# A nanobody against a Bacteroidales DUF3791 domain-containing protein

A helical phenylalanine offered its ring to both CDR1 and CDR3 of the starting nanobody. It belonged to the target, a DUF3791 domain-containing protein from Bacteroidales, and lay among aliphatic side chains and glutamates.

Target sequence: MNNETQFLIDSLVERLVVWTMEEFNLSLQEALSVVYNSQLYEKILDVETGLYYQSSRYNYNLLRREITLGKIA

Starting nanobody: QVQLQESGGGLVQPGGSLRLSCAASGGISSKIIMSWVRQAPGEGREWVSSIRLSDGSTFYADSVKGRFTIARDNVKNTLYLLMDSLKSDDTAVYYCAKSIRLGGRPLPLHWGQGTQVTVSS

The two are predicted to dock like this:
């Protein structure tokens, strides 16, 4: 994974963590655990999905679906 | 940061009853799951019961169904575990946990300090 791709993924993860903290009233450590253990994160790392190019809002909606519905799609 | 404090454990005879409490200090989102988990000496942690805060749905491990009841007092922000017909196999440290559902499974996020339950004659 090149530096540009890693930067995009890191920026996306940062936003997901902040929104997860806010919506679910979680500490930083708890929200990090949510994001890194999610199926969404696995798919973000899979470059064939293209999710790391999508907006933070788009990805956060997927994370919220995983939490509420048990799956991304 | 929320803090969870369990209480109500103790020594009880087989067939007896106990009520465990878990006081939560701080806000807990209605979008999460609260759980009781126990750990017997020398064993891993075993899920006991959960309540989904959004709709009050309750869930129980097969080993405790019909004997244990999970409940929540929304006003006091307190979680309870009512344990009836206790057996020696129920001896453990009981933990209150907040969890979130990910990929169809609960992910525990935070644990209390635990309260000891001992069932012996």
């Amino acid at each position: 994974m090149n530096n540009e791709t890693q930067f995009l993924i890191d920026s996306l993860v940062e936003r997901l963590v902040v929104w997860t903290m806010e919506e679910f009233n979680l500490s930083l450590q708890e929200a990090l655990s949510v994001v890194y253990n999610s199926q969404l994160y696995e798919k973000i790392l899979d470059v064939e999905t293209g999710l790391y190019y999508q907006s933070s809002r788009y990805n956060y909606n997927l994370l919220r679906r995983e939490i509420t519905l048990g799956k991304i799609a | 940061q929320v803090q969870l404090q369990e209480s109500g454990g103790g020594l009880v005879q087989p067939g007896g009853s106990l009520r465990l409490s878990c006081a939560a200090s701080g806000g807990i989102s209605s979008k999460i799951i609260m759980s009781w988990v126990r750990q017997a000496p020398g064993e891993g942690r075993e899920w006991v019961s959960s309540i989904r805060l959004s709709d009050g749905s309750t869930f129980y491990a097969d080993s405790v169904k019909g004997r244990f009841t999970i409940a929540r007092d929304n006003v006091k922000n307190t979680l309870y575990l009512l344990m009836d017909s206790l057996k020696s196999d129920d001896t453990a440290v009981y933990y209150c946990a907040k969890s979130i559902r990910l990929g169809g499974r609960p992910l525990p996020l935070h644990w209390g300090q635990g309260t000891q339950v001992t069932v012996s004659s």

However plausible, all structures and binding effects here were predicted, not measured. Residues are numbered sequentially along each chain, without an antibody numbering scheme. Every change was made in the nanobody, and each mutant was built on and compared with the running best.

## CDR1 and CDR3 across the helical face

Serine in place of Lys31, in CDR1, was predicted to be neutral and was not kept. Serine still lay against target Phe24 but gave up the salt bridge to target Glu23, and binder Gly27 lost its hydrogen bond to target Asn25. The salt bridge appeared dispensable, although a new bond between the backbones of binder Gly103 and target Glu66 may have compensated.

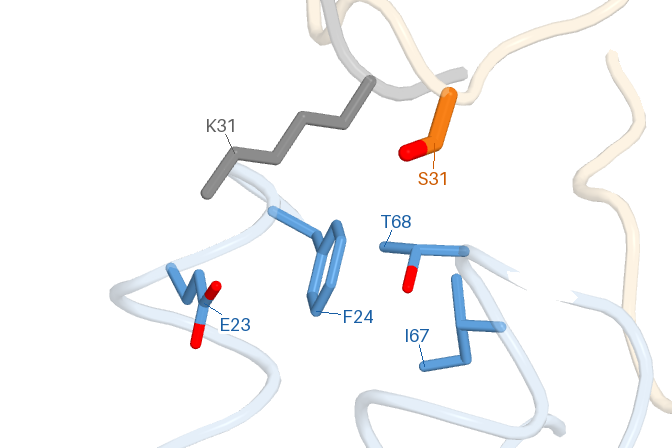
Serine (orange) in place of Lys31 (gray), with target Glu23, Phe24 and Ile67 in blue. Dashes in these pictures mark polar contacts in a single prediction; the text follows the consensus of the predictions, so the two can differ.

Glutamine in place of Arg101 with alanine in place of Leu102, both in CDR3, was predicted to be beneficial, and this mutant became the running best. Where arginine had only grazed the target, glutamine nestled against its Ile67, Gly70 and Ile72 and hydrogen-bonded to its Lys71 backbone. Alanine surrendered most of leucine's contact with target Val34, Asn37, Ser38 and Glu66. Binder Ile33 and Phe59 also reached target Ile72, and binder Gly103 gained a backbone bond to target Asn37. The smaller side chains may have let the loop settle differently, but neither change could be credited alone.

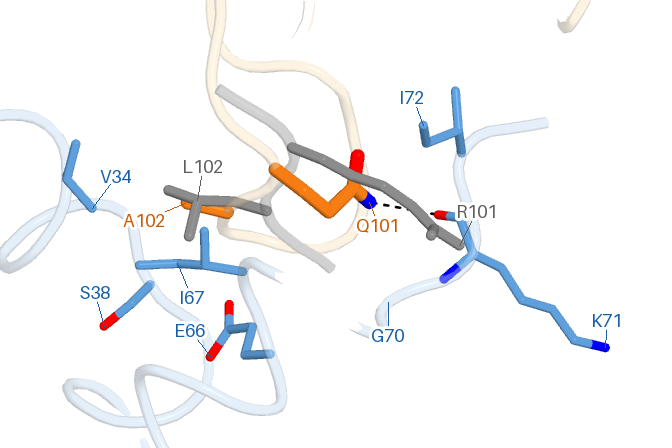
Glutamine and alanine in place of Arg101 and Leu102, with target Val34, Glu66, Ile67 and Ile72.

Leucine in place of Gly27 (CDR1) with proline in place of Leu109 (CDR3) had a strongly negative predicted effect. No reliable binding arrangement emerged. Gly27 had only brushed target Asn25, whereas Leu109 had covered target Leu26, Glu30 and Val34. Proline may have uncovered that patch, and either change could have strained its loop.

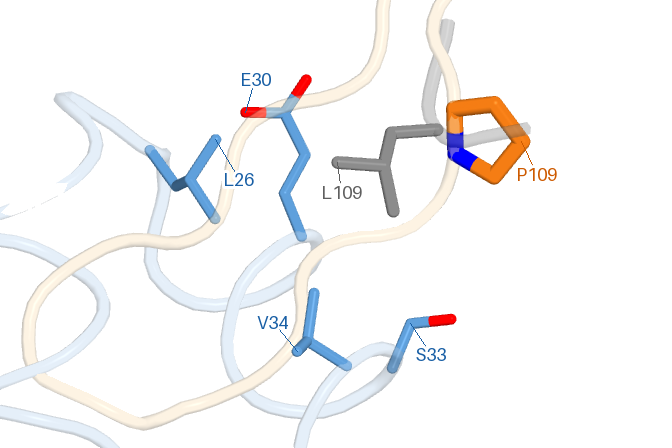
Proline in place of Leu109, overlaid on the earlier pose beside target Leu26, Glu30 and Val34.

Asparagine in place of Ile32, in CDR1, was predicted to be highly deleterious. Isoleucine had rested on target Phe24, and without it the nanobody could not be placed with confidence. A polar amide was probably a poor partner for the aromatic ring.

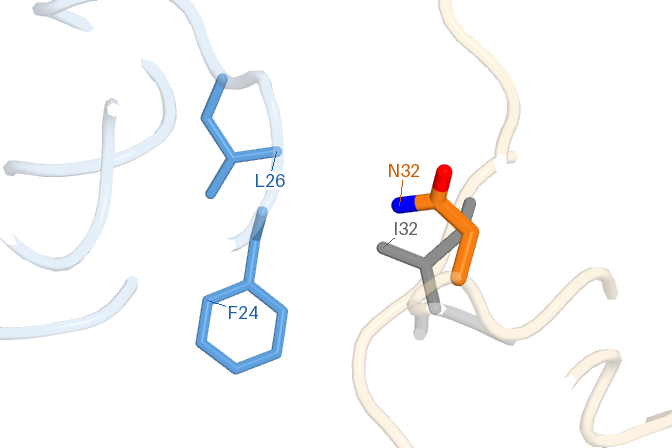
Asparagine in place of Ile32, overlaid on the earlier pose beside target Phe24 and Leu26.

## The middle of CDR3

With leucine in place of Gly104, the predicted effect was strongly negative. Glycine had skimmed target Gln39, Glu66 and Lys71. Leucine made similarly faint contact, trading Glu66 for Ile72 and Ala73. Binder Trp47, Arg52 and Ala102 gained contacts, while Ser29 left target Phe24. These shifts did not explain so large a penalty; the loop may have needed glycine's flexibility.

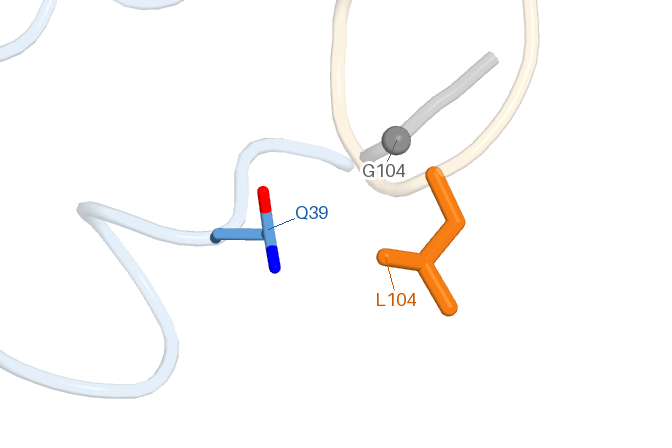
Leucine in place of Gly104, near target Gln39.

Valine in place of Ile100 with isoleucine in place of Leu107 was predicted to be severely deleterious, leaving the complex uncertain. Ile100 had spanned target Phe24, Val34 and Ile67, and Leu107 had leaned on target Asn37. Both changes preserved hydrophobicity, suggesting that length or branching mattered at one or both positions.

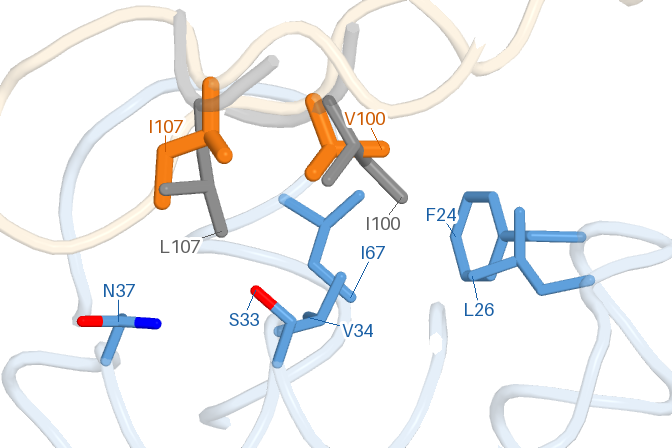
Valine and isoleucine in place of Ile100 and Leu107, with target Phe24, Val34, Asn37 and Ile67.

Tyrosine in place of Ala102 had a large negative predicted effect and gave no dependable model. Alanine had sat lightly by target Val34, Asn37, Ser38 and Glu66. Leucine had fitted there in the starting design, but a rigid ring may have been too bulky.

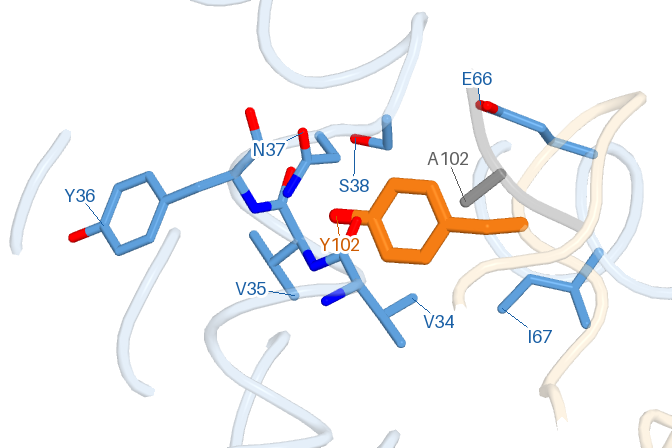
Tyrosine in place of Ala102, overlaid on the earlier pose beside target Val34, Asn37, Ser38 and Glu66.

Methionine in place of Ile100 was predicted to be deleterious. It met the same target residues, Phe24, Val34 and Ile67, and binder Leu107 added contact with target Ser33, so the contacts offered no explanation. A flexible chain may have filled the space less snugly than isoleucine.

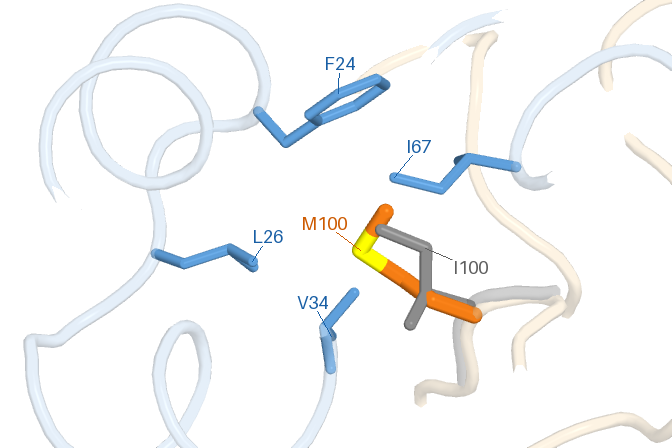
Methionine in place of Ile100, among target Phe24, Leu26, Val34 and Ile67.

## The target's C-terminal loop and neighbouring helices

For leucine in place of Lys31 with arginine in place of Gln101, the predicted effect was strongly negative, and the binding mode was unresolved. The changes removed both the charge that had paired with target Glu23 and the glutamine that had bonded to target Lys71. Arginine had been accommodated in the starting design, so leucine or the combination may have been responsible.

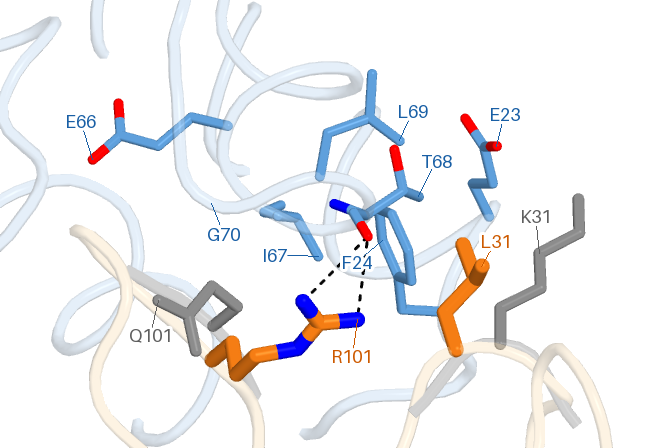
Leucine and arginine in place of Lys31 and Gln101, with target Glu23, Phe24, Ile67 and Gly70.

Tryptophan in place of Gln101 was predicted to be neutral, so glutamine stayed. The ring spread over target Glu66, Ile67, Gly70, Lys71 and Ile72 but lacked the hydrogen bond to the Lys71 backbone. Binder Trp47 reached target Ile72, and binder Arg52 bonded to the backbone of target Gly70. These gains plausibly offset the lost bond.

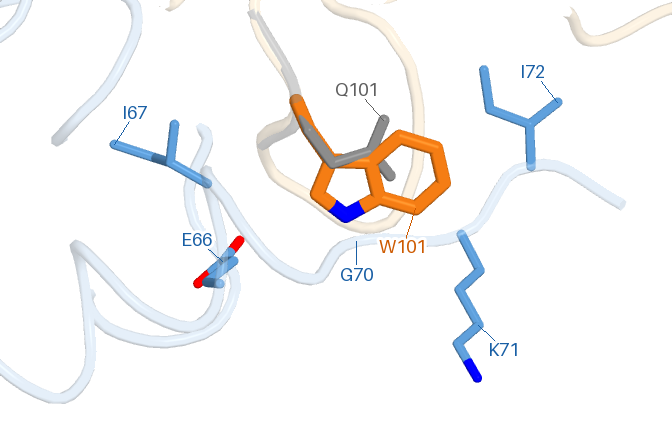
Tryptophan in place of Gln101, with target Glu66, Ile67, Gly70, Lys71 and Ile72.

Tyrosine in place of Ile28 (CDR1) with glutamine in place of Leu107 was predicted to be highly deleterious, with no trustworthy placement. Ile28 had scarcely met target Asn25, while Leu107 had lain against target Asn37. Added bulk in CDR1 or lost nonpolar contact in CDR3 could have been the cause.

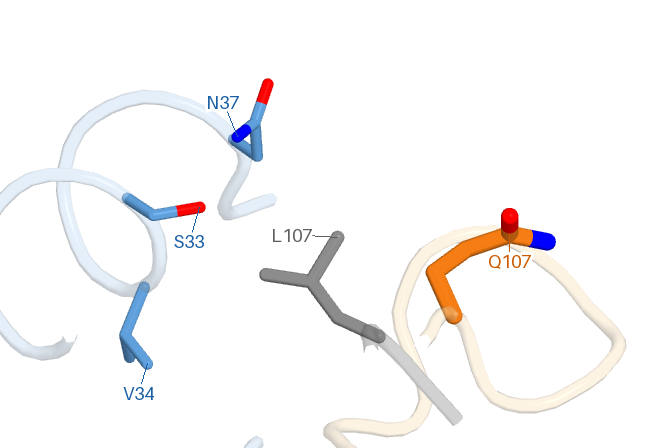
Glutamine in place of Leu107, with target Ser33, Val34 and Asn37.

Leucine in place of Ile100 with alanine in place of Gly104 had a strongly negative predicted effect, and no convincing complex formed. Altered branching may have spoiled the fit to target Phe24, Val34 and Ile67, or alanine may have stiffened the loop near target Gln39.

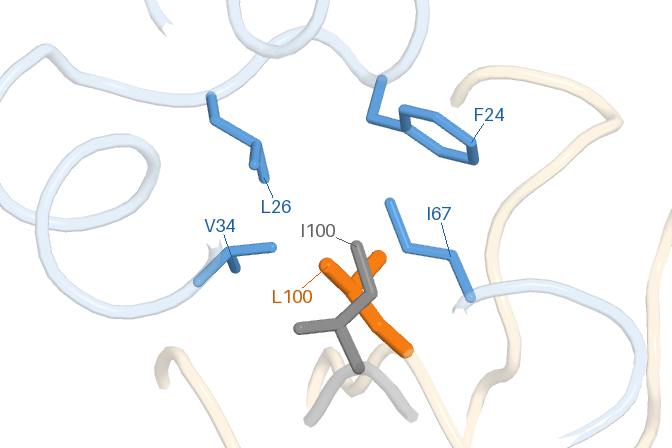
Leucine in place of Ile100, among target Phe24, Leu26, Val34 and Ile67.

Valine in place of Pro106, in CDR3, was predicted to be beneficial and was carried into the running best. Both side chains lay against target Ile72, and binder Gly103 lost its backbone bond to target Asn37, so the contacts did not account for the gain. Valine may have relaxed the loop while keeping a hydrophobic partner for Ile72.

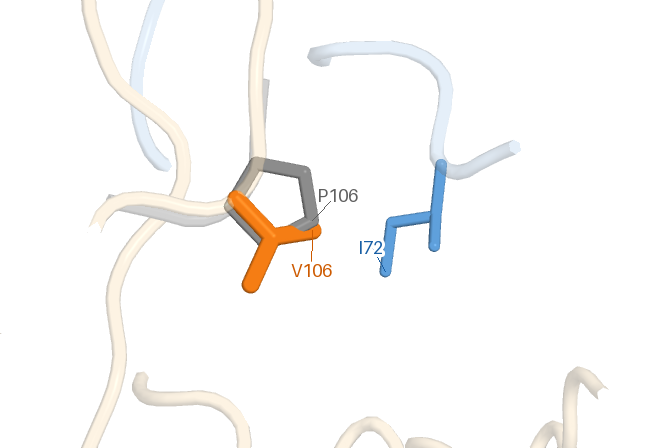
Valine in place of Pro106, beside target Ile72.

## The Phe24 and Val34 patch and its rim

Asparagine in place of Ile100 was predicted to be severely deleterious, and the nanobody's position became uncertain. The nonpolar side chains of target Phe24, Val34 and Ile67 had suited isoleucine, but probably could not repay an amide for shedding its water.

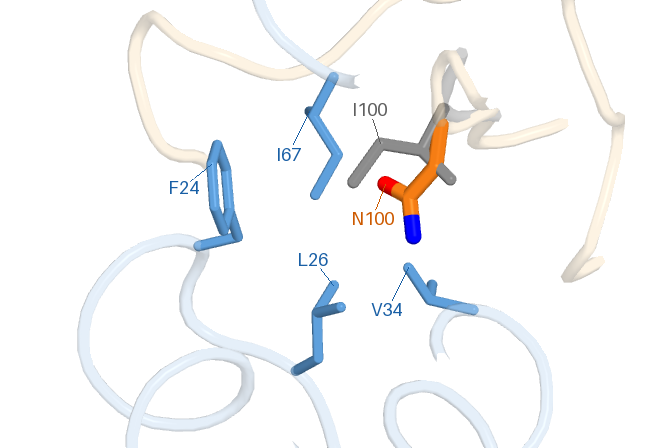
Asparagine in place of Ile100, overlaid on the earlier pose among target Phe24, Val34 and Ile67.

With threonine in place of Ile28 and glutamine in place of Ala102, the predicted effect was strongly negative, and the model was unreliable. Ile28 had made only glancing contact with target Asn25, as had Ala102 with target Val34, Asn37 and Glu66. A disturbed CDR1 or crowding in CDR3 therefore seemed likelier than lost contact.

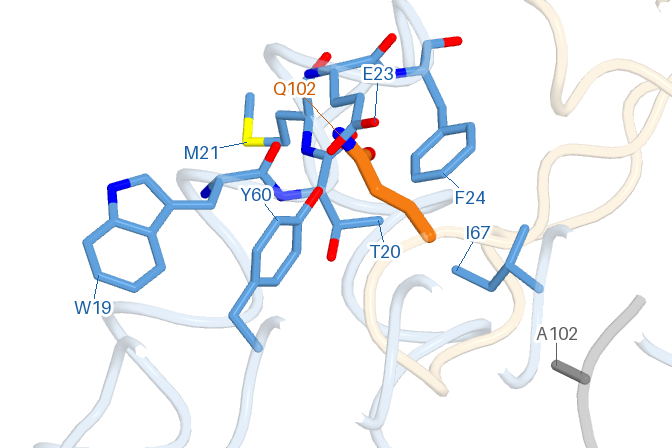
Glutamine in place of Ala102, overlaid on the earlier pose with target Trp19, Glu23, Phe24 and Ile67.

Valine in place of Leu109 was predicted to be highly deleterious and yielded no clear binding mode. Although still hydrophobic, valine was probably too short to cover target Leu26, Glu30 and Val34 as leucine had.

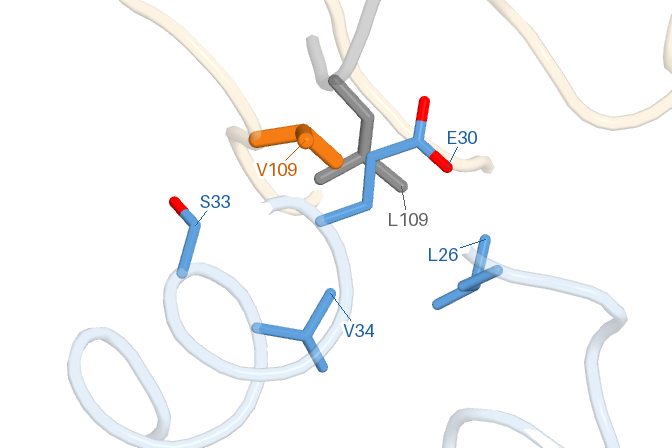
Valine in place of Leu109, with target Leu26, Glu30 and Val34.

Valine in place of Lys31 had a negative predicted effect. It kept contact with target Phe24 and reached target Ile67, but the salt bridge to Glu23 disappeared. Binder Ile32 and Ile100 also came off Phe24, and Trp47 left target Ala73. Since serine had earlier dropped the salt bridge without penalty, the disturbed packing was the likelier cause.

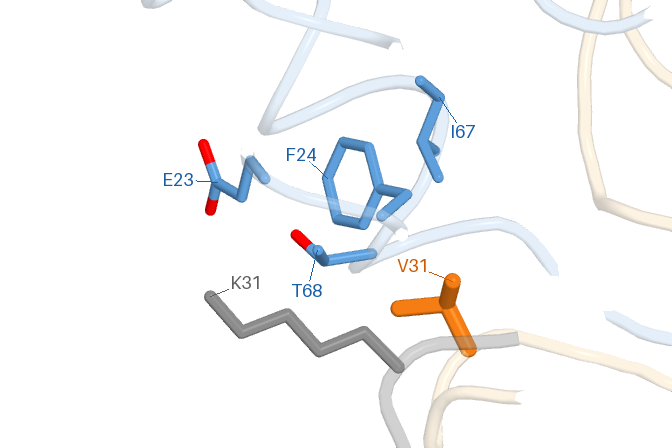
Valine in place of Lys31, with target Glu23, Phe24 and Ile67.

Threonine in place of Ser29 (CDR1) with histidine in place of Leu107 was predicted to be strongly deleterious, leaving the interface undefined. Ser29 had adjoined target Phe24, where an extra methyl might have crowded the ring, and histidine might have fitted target Asn37 less well than leucine. The two effects could not be separated.

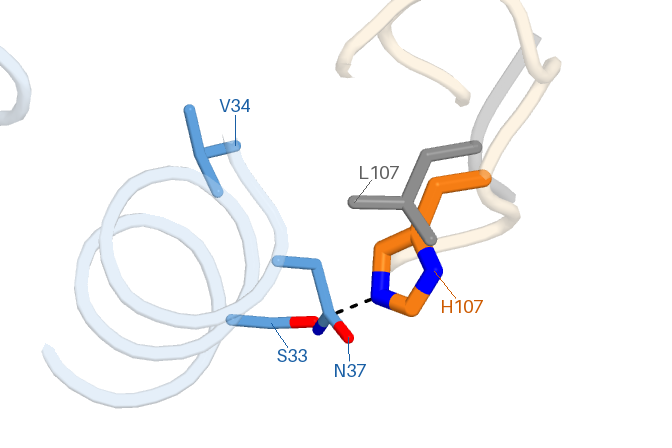
Histidine in place of Leu107, with target Ser33, Val34 and Asn37.

## The whole interface

The best design carried glutamine in place of Arg101, alanine in place of Leu102 and valine in place of Pro106. Relative to the start, the predicted effect was strongly positive, and the interface was modelled with confidence.

Final nanobody: QVQLQESGGGLVQPGGSLRLSCAASGGISSKIIMSWVRQAPGEGREWVSSIRLSDGSTFYADSVKGRFTIARDNVKNTLYLLMDSLKSDDTAVYYCAKSIQAGGRVLPLHWGQGTQVTVSS

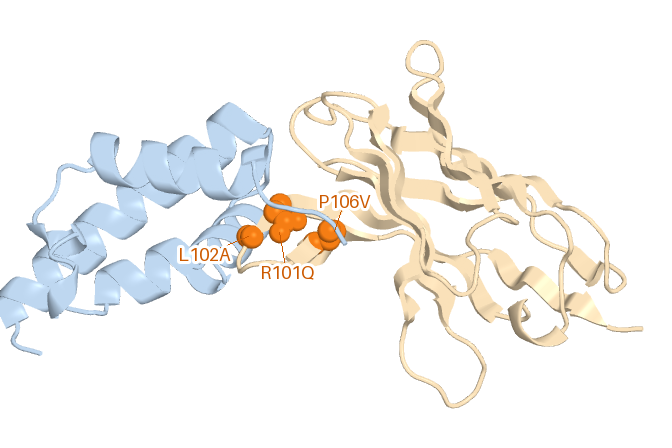
The final complex, with the target pale blue, the nanobody pale orange and its changed side chains as orange spheres.

The predictions favored closely fitted aliphatic side chains over target Phe24, Leu26, Val34 and Ile67: isoleucine at binder positions 32 and 100, and leucine at 109. Leu107 remained against target Asn37, though it was never changed alone. Along the target's C-terminal loop, they favored glutamine or tryptophan at binder position 101, alongside alanine at 102, and valine at 106, which joined Ile33, Arg52 and Phe59 around target Ile72. Binder Lys31 and Lys98 paired with target Glu23 and Glu30, although serine served about equally at 31 and Lys98 went untested.

The predictions argued against asparagine on the hydrophobic patch, methionine at binder position 100, valine at 31 or 109, and added bulk at Ala102 or Gly104.